Edits to a minibinder against a Geobacteraceae phosphopantetheine-binding protein

The starting design is a 93-residue minibinder that rests its second and third helices on a largely helical face of a phosphopantetheine-binding protein from Geobacteraceae, possibly one domain of a longer chain. All structures and binding effects here are computed, and none is measured.

Target sequence: MNTMEKLQQLVVKVSKGRLSEAVLTPEARLNEDLGLDSLAQSELIVLVEDTFAITVGLEEAAKVTTIGGILAFIEGTVVS

Starting design: QRRRAGRRLSREERRALFEMFQREFDDFVRRNREELDALDDEDELFDVFRDFFRRLLEGLGLEDGDPNRAFFFALIKWMRRAIREFLRRRQQQ

Predicted complex (target, then binder):
Amino acid sequence: MNTMEKLQQLVVKVSKGRLSEAVLTPEARLNEDLGLDSLAQSELIVLVEDTFAITVGLEEAAKVTTIGGILAFIEGTVVS
Amino acid sequence: QRRRAGRRLSREERRALFEMFQREFDDFVRRNREELDALDDEDELFDVFRDFFRRLLEGLGLEDGDPNRAFFFALIKWMRRAIREFLRRRQQQ
Repeated sequence: MNTMEKLQQLVVKVSKGRLSEAVLTPEARLNEDLGLDSLAQSELIVLVEDTFAITVGLEEAAKVTTIGGILAFIEGTVVS
Repeated sequence: QRRRAGRRLSREERRALFEMFQREFDDFVRRNREELDALDDEDELFDVFRDFFRRLLEGLGLEDGDPNRAFFFALIKWMRRAIREFLRRRQQQ
């Protein structure tokens, strides 16, 4: 299962099944398009950290707005 | 949503809130121990604590504030770690 597919599963989990994978594109905005509030976005990033064994800085986490932004955290740290 | 974004909390305010959050978490665990022990899954436990956490923040007027998002992230990270420790200790018995 690739990185995007894993990330999509985490988003579905955080939304408690409200969202389907079909709407989870890199351009999707976490709040405006997916309806995730600040708490849900924070939970998502923590789940991403755990799932992909990475650490996201607090200020970077506070600035992310899209699925693609979260994907960039994963891909930017995997190379190391 | 046009709810007032909270002002940026001071370092002292964040420390005090974090300490209070830890106490409220411990109190919640103690009051609800039997119900929590019936949950075997970290995700189920997190869902219970997420609702608790959300209500606590709403009561403090900290529902959503872009200036404080990094602080909320730190609280969530702590809470997830605390839940894992709760499960780990239970499994040692």

From the third helix, binder Phe73 and Ile76 cover a mostly nonpolar patch around target Val46. Binder Arg69 hydrogen bonds at one edge, while Lys77, Arg80 and Arg84 form salt bridges with target Glu49 and Asp50. The second helix adds salt bridges to target Lys13, Asp37 and Glu43. Each mutant is made from, and compared with, the running best, initially this design.

Mutant 1. Changing arginine 80 to glutamine reduces predicted binding. In the third helix, Arg80 lies against target Val46 and forms a salt bridge with target Asp50. The mutant cannot be placed reliably, so its contacts are unknown, but a neutral amide cannot supply that charge pairing.

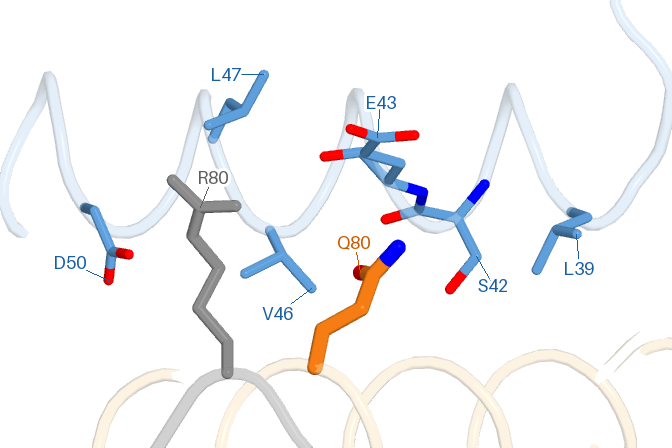
Binder arginine 80 to glutamine near target Val46 and Asp50, with the old side chain gray, the new one orange and target residues blue. Each close-up shows one of several predicted models, with close polar atoms joined by dashes; only those that persist from model to model count as bonds in the text.

Mutant 2. With arginine 69 changed to glutamate, predicted binding is greatly reduced. Arg69 touches target Ala62 and hydrogen bonds to target Gln41 and the backbone of Ala62 and Val64. No dependable model of the mutant complex emerges. Glutamate cannot donate hydrogen bonds to backbone carbonyls, a plausible cause of the loss.

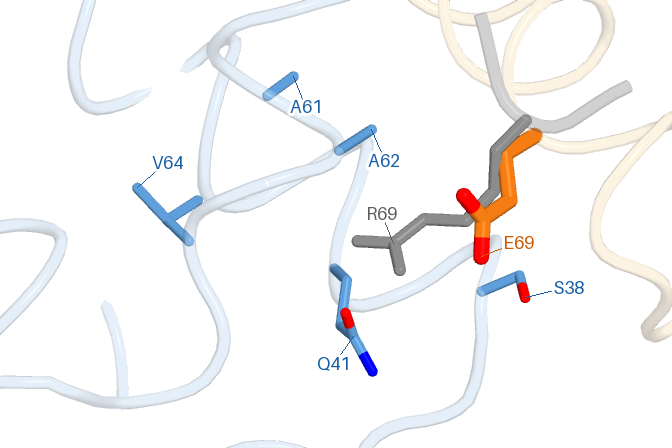
Binder arginine 69 to glutamate, with target Gln41, Ala62 and Val64.

Mutant 3. Arginine 50 to glutamate, together with phenylalanine 73 to tryptophan, sharply reduces predicted binding. Arg50, in the second helix, pairs with target Glu43, while Phe73 nestles among target Ser42, Ile45, Val46, Leu58 and Ala61. The mutant's placement is uncertain. Glutamate could repel target Glu43 and tryptophan could overfill the pocket, but the two effects cannot be separated.

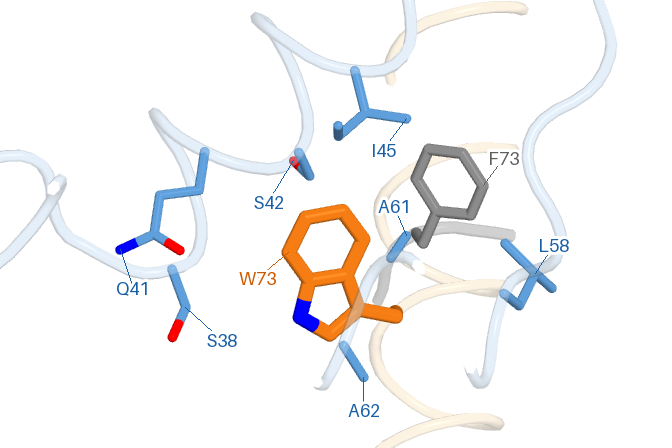
Binder phenylalanine 73 to tryptophan, with target Ser42, Ile45, Leu58 and Ala61.

Mutant 4. Aspartate 47 to glutamate and phenylalanine 53 to leucine, both in the second helix, together improve predicted binding. Asp47 sits near the like charge of target Glu43, whereas Glu47 makes no consistent target contact. Leu53 packs against target Leu39, which Phe53 only grazes. Less repulsion, closer packing or both may be responsible. The pair is carried forward in the new running best.

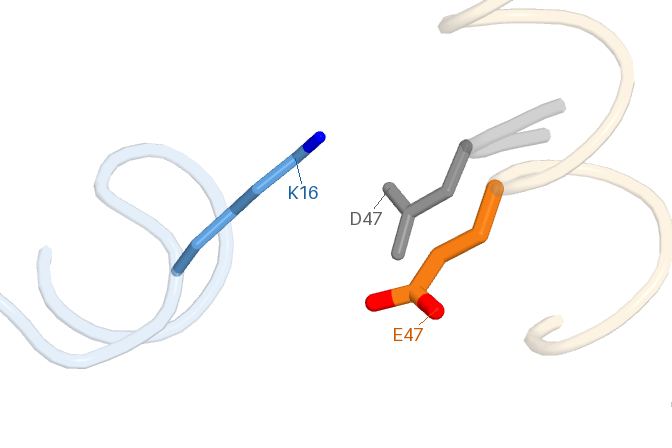
Binder aspartate 47 to glutamate, with target Lys16.

Mutant 5. Changing arginine 80 to lysine leaves predicted binding essentially unchanged. Lysine preserves both the contact with target Val46 and the salt bridge with target Asp50, and binder Phe73 additionally touches target Glu49. Either long, positive side chain appears to serve here. The running best retains arginine.

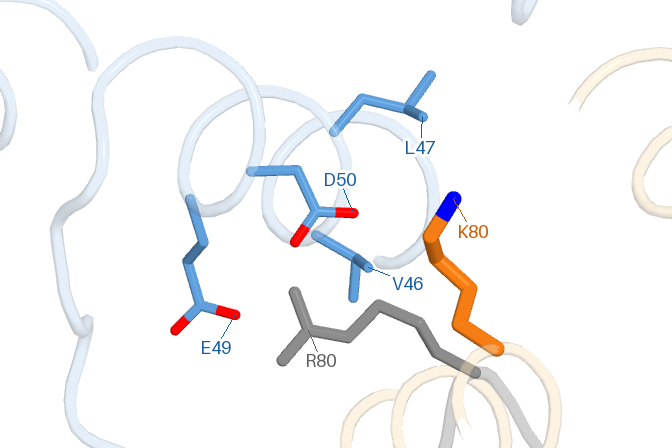
Binder arginine 80 to lysine, with target Val46 and Asp50.

Mutant 6. When the edit is arginine 80 to glycine, predicted binding is heavily reduced. The modelled complex is too uncertain to read contacts from. Glycine has no side chain to cover target Val46 or reach target Asp50, and its flexibility may also loosen the third helix.

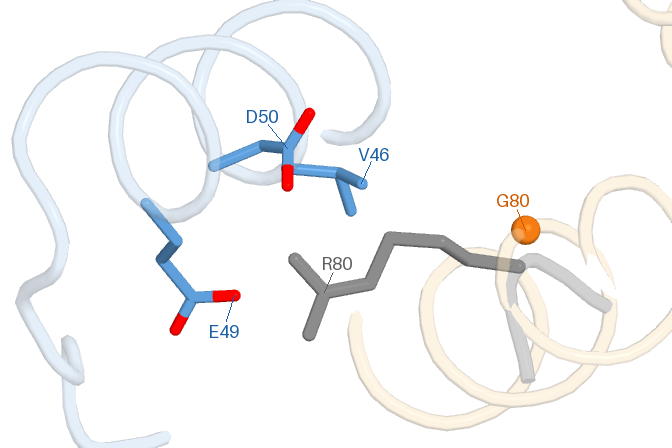
Binder arginine 80 to glycine, with target Val46, Glu49 and Asp50.

Mutant 7. Isoleucine 76 to valine improves predicted binding. This third-helix position keeps its contacts with target Ser42 and Val46 and exchanges target Leu39 for Glu43. Valine is one carbon smaller and may let the helix settle more comfortably, although the contacts alone do not explain the gain. Val76 joins the running best.

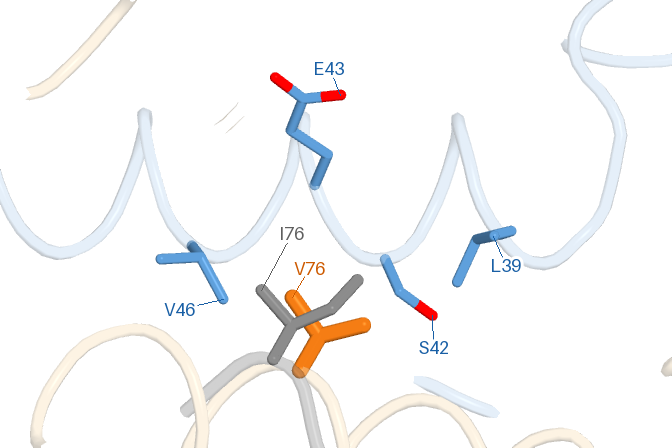
Binder isoleucine 76 to valine, with target Leu39, Ser42, Glu43 and Val46.

Mutant 8. Combining arginine 69 to tyrosine with phenylalanine 72 to valine greatly reduces predicted binding. Tyr69 lies against target Ser38, Gln41, Ala61 and Ala62 but makes none of arginine's hydrogen bonds. One turn along the helix, Val72 touches target Ser38 in place of the Leu39 that Phe72 reaches, and binder Ala70 loses target Leu58. The new packing seems a poor exchange, though neither edit can be blamed alone.

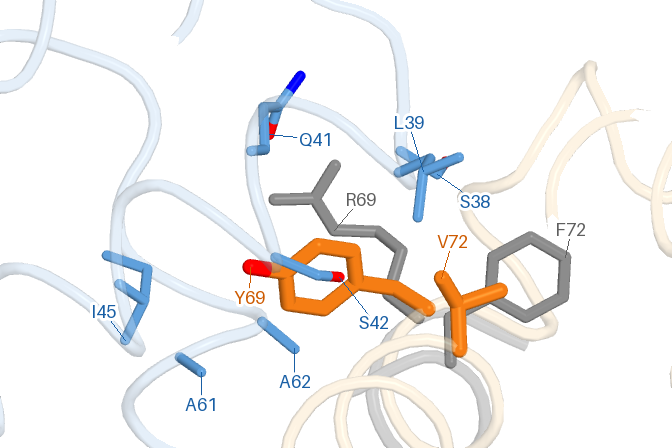
Binder arginine 69 to tyrosine and phenylalanine 72 to valine, with target Ser38, Leu39, Gln41 and Ala62.

Mutant 9. Arginine 69 to leucine, made alone, also leaves predicted binding much reduced. Leucine touches target Ser38 and Ala62, but the hydrogen bonds to target Gln41 and the target backbone disappear. Binder Gly65 gains a backbone hydrogen bond to target Ser38, and binder Phe73 reaches target Glu49, without making up the difference. All three replacements at position 69 are consistent with a need for arginine's multiple hydrogen-bond donors.

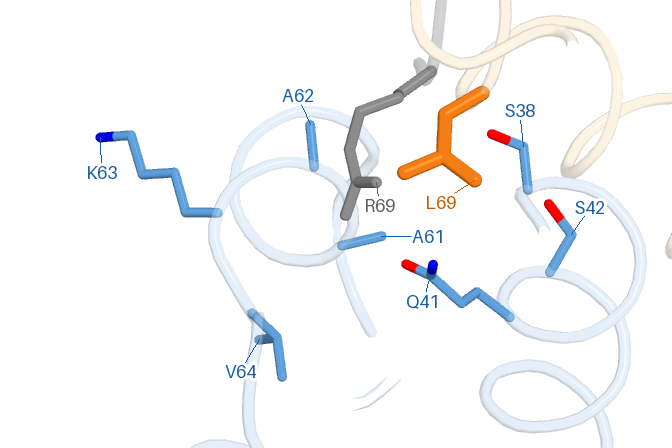
Binder arginine 69 to leucine, with target Ser38, Gln41, Ala62 and Val64.

Mutant 10. With lysine 77 changed to glutamine, predicted binding is reduced. This third-helix residue still meets target Glu49, but through a neutral hydrogen bond instead of a salt bridge. Since the partner is the same, the charge itself probably matters on this acidic stretch of the target.

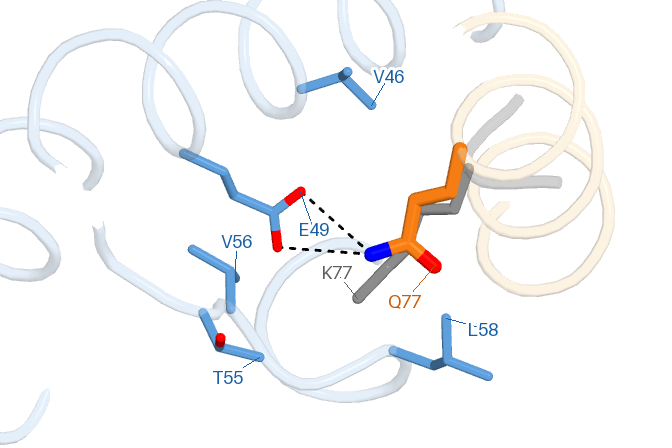
Binder lysine 77 to glutamine, with target Val46 and Glu49.

Mutant 11. Valine 76 to leucine reduces predicted binding. Leucine keeps target Ser42 and Glu43 but trades Val46 for Leu39. Elsewhere, binder Leu53 loses target Leu39 and binder Ala70 loses target Leu58. Binder Asp64 gains a hydrogen bond to the backbone of target Ser38 but comes up against the like charge of target Asp37. With valine ahead of both isoleucine and leucine, the likely reading is that extra bulk here disturbs the fit.

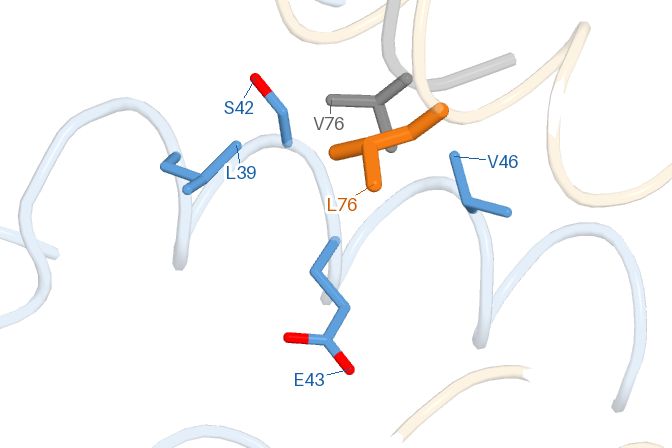
Binder valine 76 to leucine, with target Leu39, Ser42, Glu43 and Val46.

Mutant 12. Changing arginine 50 to isoleucine greatly improves predicted binding. Arg50 forms a salt bridge with target Glu43 and touches target Leu39, but it also lies near the positive target Lys16. Ile50 simply packs against Glu43, and binder Phe46 now reaches target Val46. Relief of the repulsion and a better-seated Phe46 may together outweigh the lost salt bridge. Ile50 is carried into the running best.

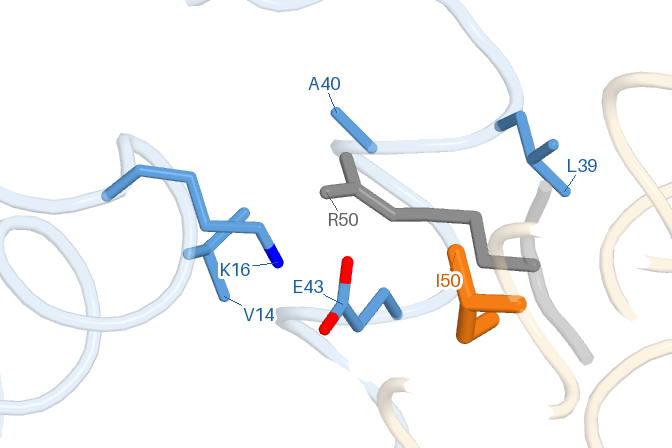
Binder arginine 50 to isoleucine, with target Lys16, Leu39 and Glu43.

Mutant 13. Phenylalanine 73 to arginine produces a large reduction in predicted binding. The ring contacts target Ser42, Ile45, Val46, Val56, Leu58 and Ala61, whereas arginine packs only on Ile45 and hydrogen bonds to the backbone of Val56. The backbone hydrogen bond from position 73 to target Ser42 is lost, as are the contacts of binder Phe46 with target Val46 and binder Arg69 with target Val64. A flexible, charged chain appears ill suited to this mostly nonpolar pocket.

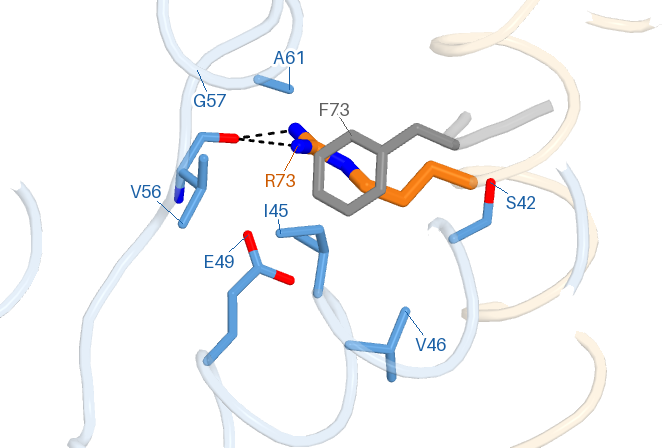
Binder phenylalanine 73 to arginine, with target Ser42, Ile45, Val46, Val56 and Ala61.

Mutant 14. With alanine 70 to glutamate and arginine 80 to valine, predicted binding is strongly reduced. Glu70 keeps alanine's contact with target Leu58 but brings a negative charge near target Glu59. Val80 still touches target Val46 but cannot pair with Asp50. Binder Phe46 and Phe72 also lose target Val46 and Leu39, respectively. Both charge changes look unfavorable, and their shares are unresolved.

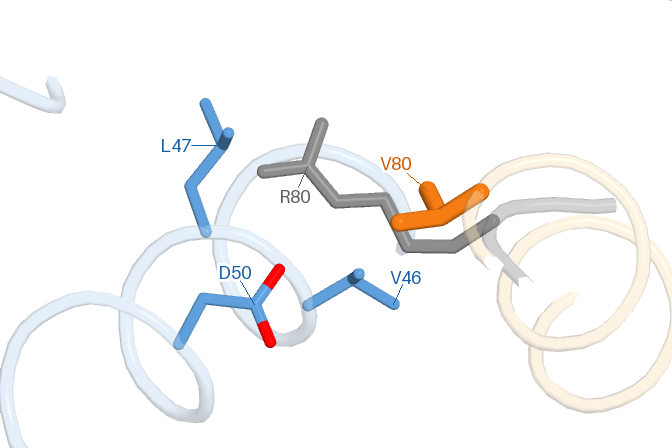
Binder arginine 80 to valine, with target Val46, Leu47 and Asp50.

Mutant 15. Phenylalanine 46 to lysine, paired with arginine 54 to tyrosine, severely reduces predicted binding. On the second helix, Phe46 covers target Glu43, Val46 and Leu47, while Arg54 forms a salt bridge with target Asp37 and rests on Leu39. The mutant has no trustworthy modelled position. Losing the ring, the salt bridge or both could account for the result.

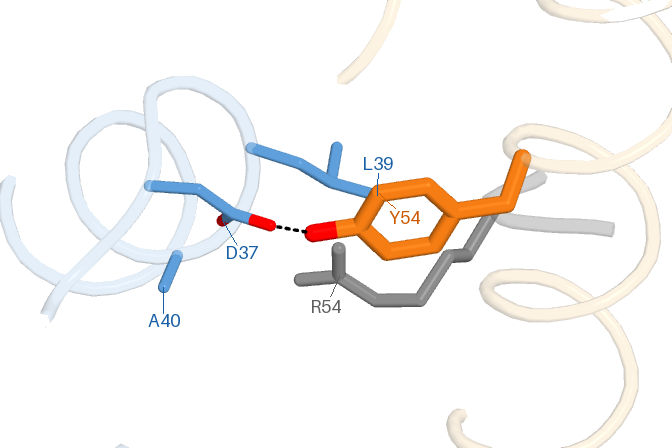
Binder arginine 54 to tyrosine, with target Asp37, Leu39 and Ala40.

Mutant 16. After the single edit phenylalanine 46 to serine, predicted binding is greatly reduced. Serine only brushes target Glu43 and no longer reaches Val46 or Leu47. Binder Val76 picks up target Glu43, while binder Ala74 loses target Leu58. The result suggests that this patch needs a large nonpolar side chain, which neither serine nor the earlier lysine provides.

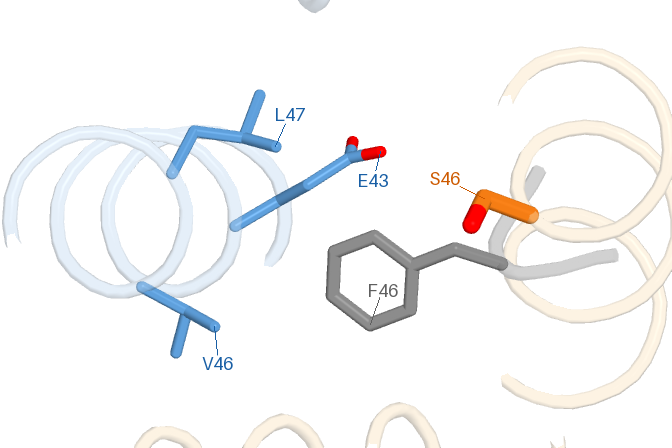
Binder phenylalanine 46 to serine, with target Glu43, Val46 and Leu47.

Mutant 17. Arginine 80 to asparagine reduces predicted binding by a wide margin. Asparagine keeps the contact with target Val46 but forms no salt bridge with Asp50. Binder Phe46 loses target Val46 and binder Phe72 loses target Ser38. Binder Glu42 no longer sits near the like charge of target Asp50, but this does not compensate. Only lysine has replaced Arg80 without a predicted loss, which points to positive charge as the requirement.

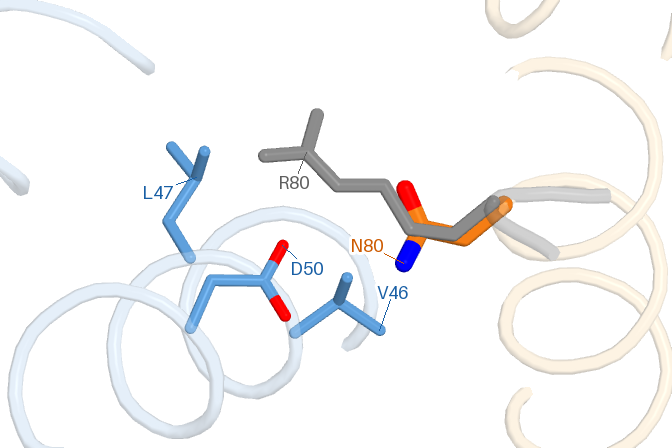
Binder arginine 80 to asparagine, with target Val46, Leu47 and Asp50.

Mutant 18. Isoleucine 50 to glutamine, with arginine 54 to tyrosine, leaves predicted binding sharply reduced. Gln50 only skims target Lys16 and Glu43, giving up isoleucine's packing on the latter. Tyr54 stays on target Leu39 but loses the salt bridge with Asp37. Binder Phe46 also loses target Val46 and Leu47, and binder Ala74 loses target Leu58. The second helix seems less well seated, though neither edit is isolated.

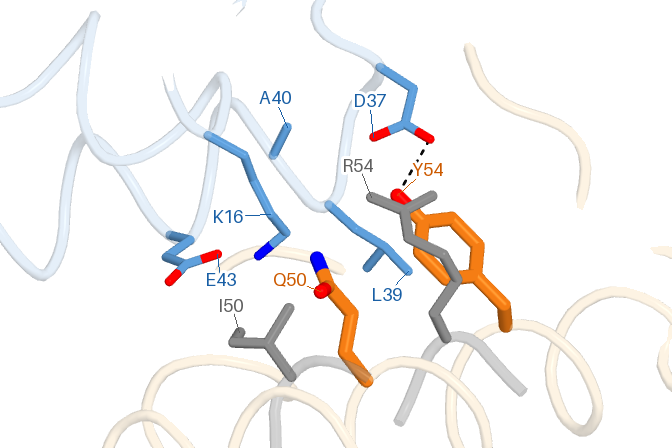
Binder isoleucine 50 to glutamine and arginine 54 to tyrosine, with target Lys16, Asp37, Leu39 and Glu43.

The best design overall is mutant 12, which carries aspartate 47 to glutamate, arginine 50 to isoleucine, phenylalanine 53 to leucine and isoleucine 76 to valine. Its predicted binding is greatly improved over the start, and its interface is modelled with confidence.

Final design: QRRRAGRRLSREERRALFEMFQREFDDFVRRNREELDALDDEDELFEVFIDFLRRLLEGLGLEDGDPNRAFFFALVKWMRRAIREFLRRRQQQ

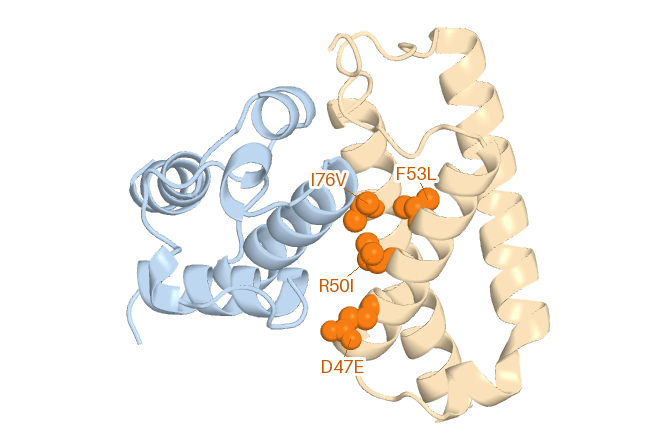
The whole final complex, with the target pale blue, the binder pale orange and the side chains that differ from the start as orange spheres.

Against this target, the predictions favor a nonpolar center with well-placed polar groups around it. Binder Phe73 fills the pocket lined by target Ile45, Val46 and Leu58, binder Phe46 covers target Val46 and Leu47, and position 76 does best with the compact valine. At the edges, they favor Arg69 for hydrogen bonds to target Gln41 and the nearby backbone, Lys77 opposite target Glu49, and arginine or lysine at position 80 opposite target Asp50. Position 50, between target Lys16 and Glu43, does best with nonpolar isoleucine. Binder Glu47 and Leu53 are supported only as a pair, and Arg54, Ala70 and Phe72 only by mutants with two edits. The predictions argue against small or charged replacements for Phe46 and Phe73, extra bulk at position 76, loss of hydrogen-bond donors at 69, and neutral residues at 77 or 80.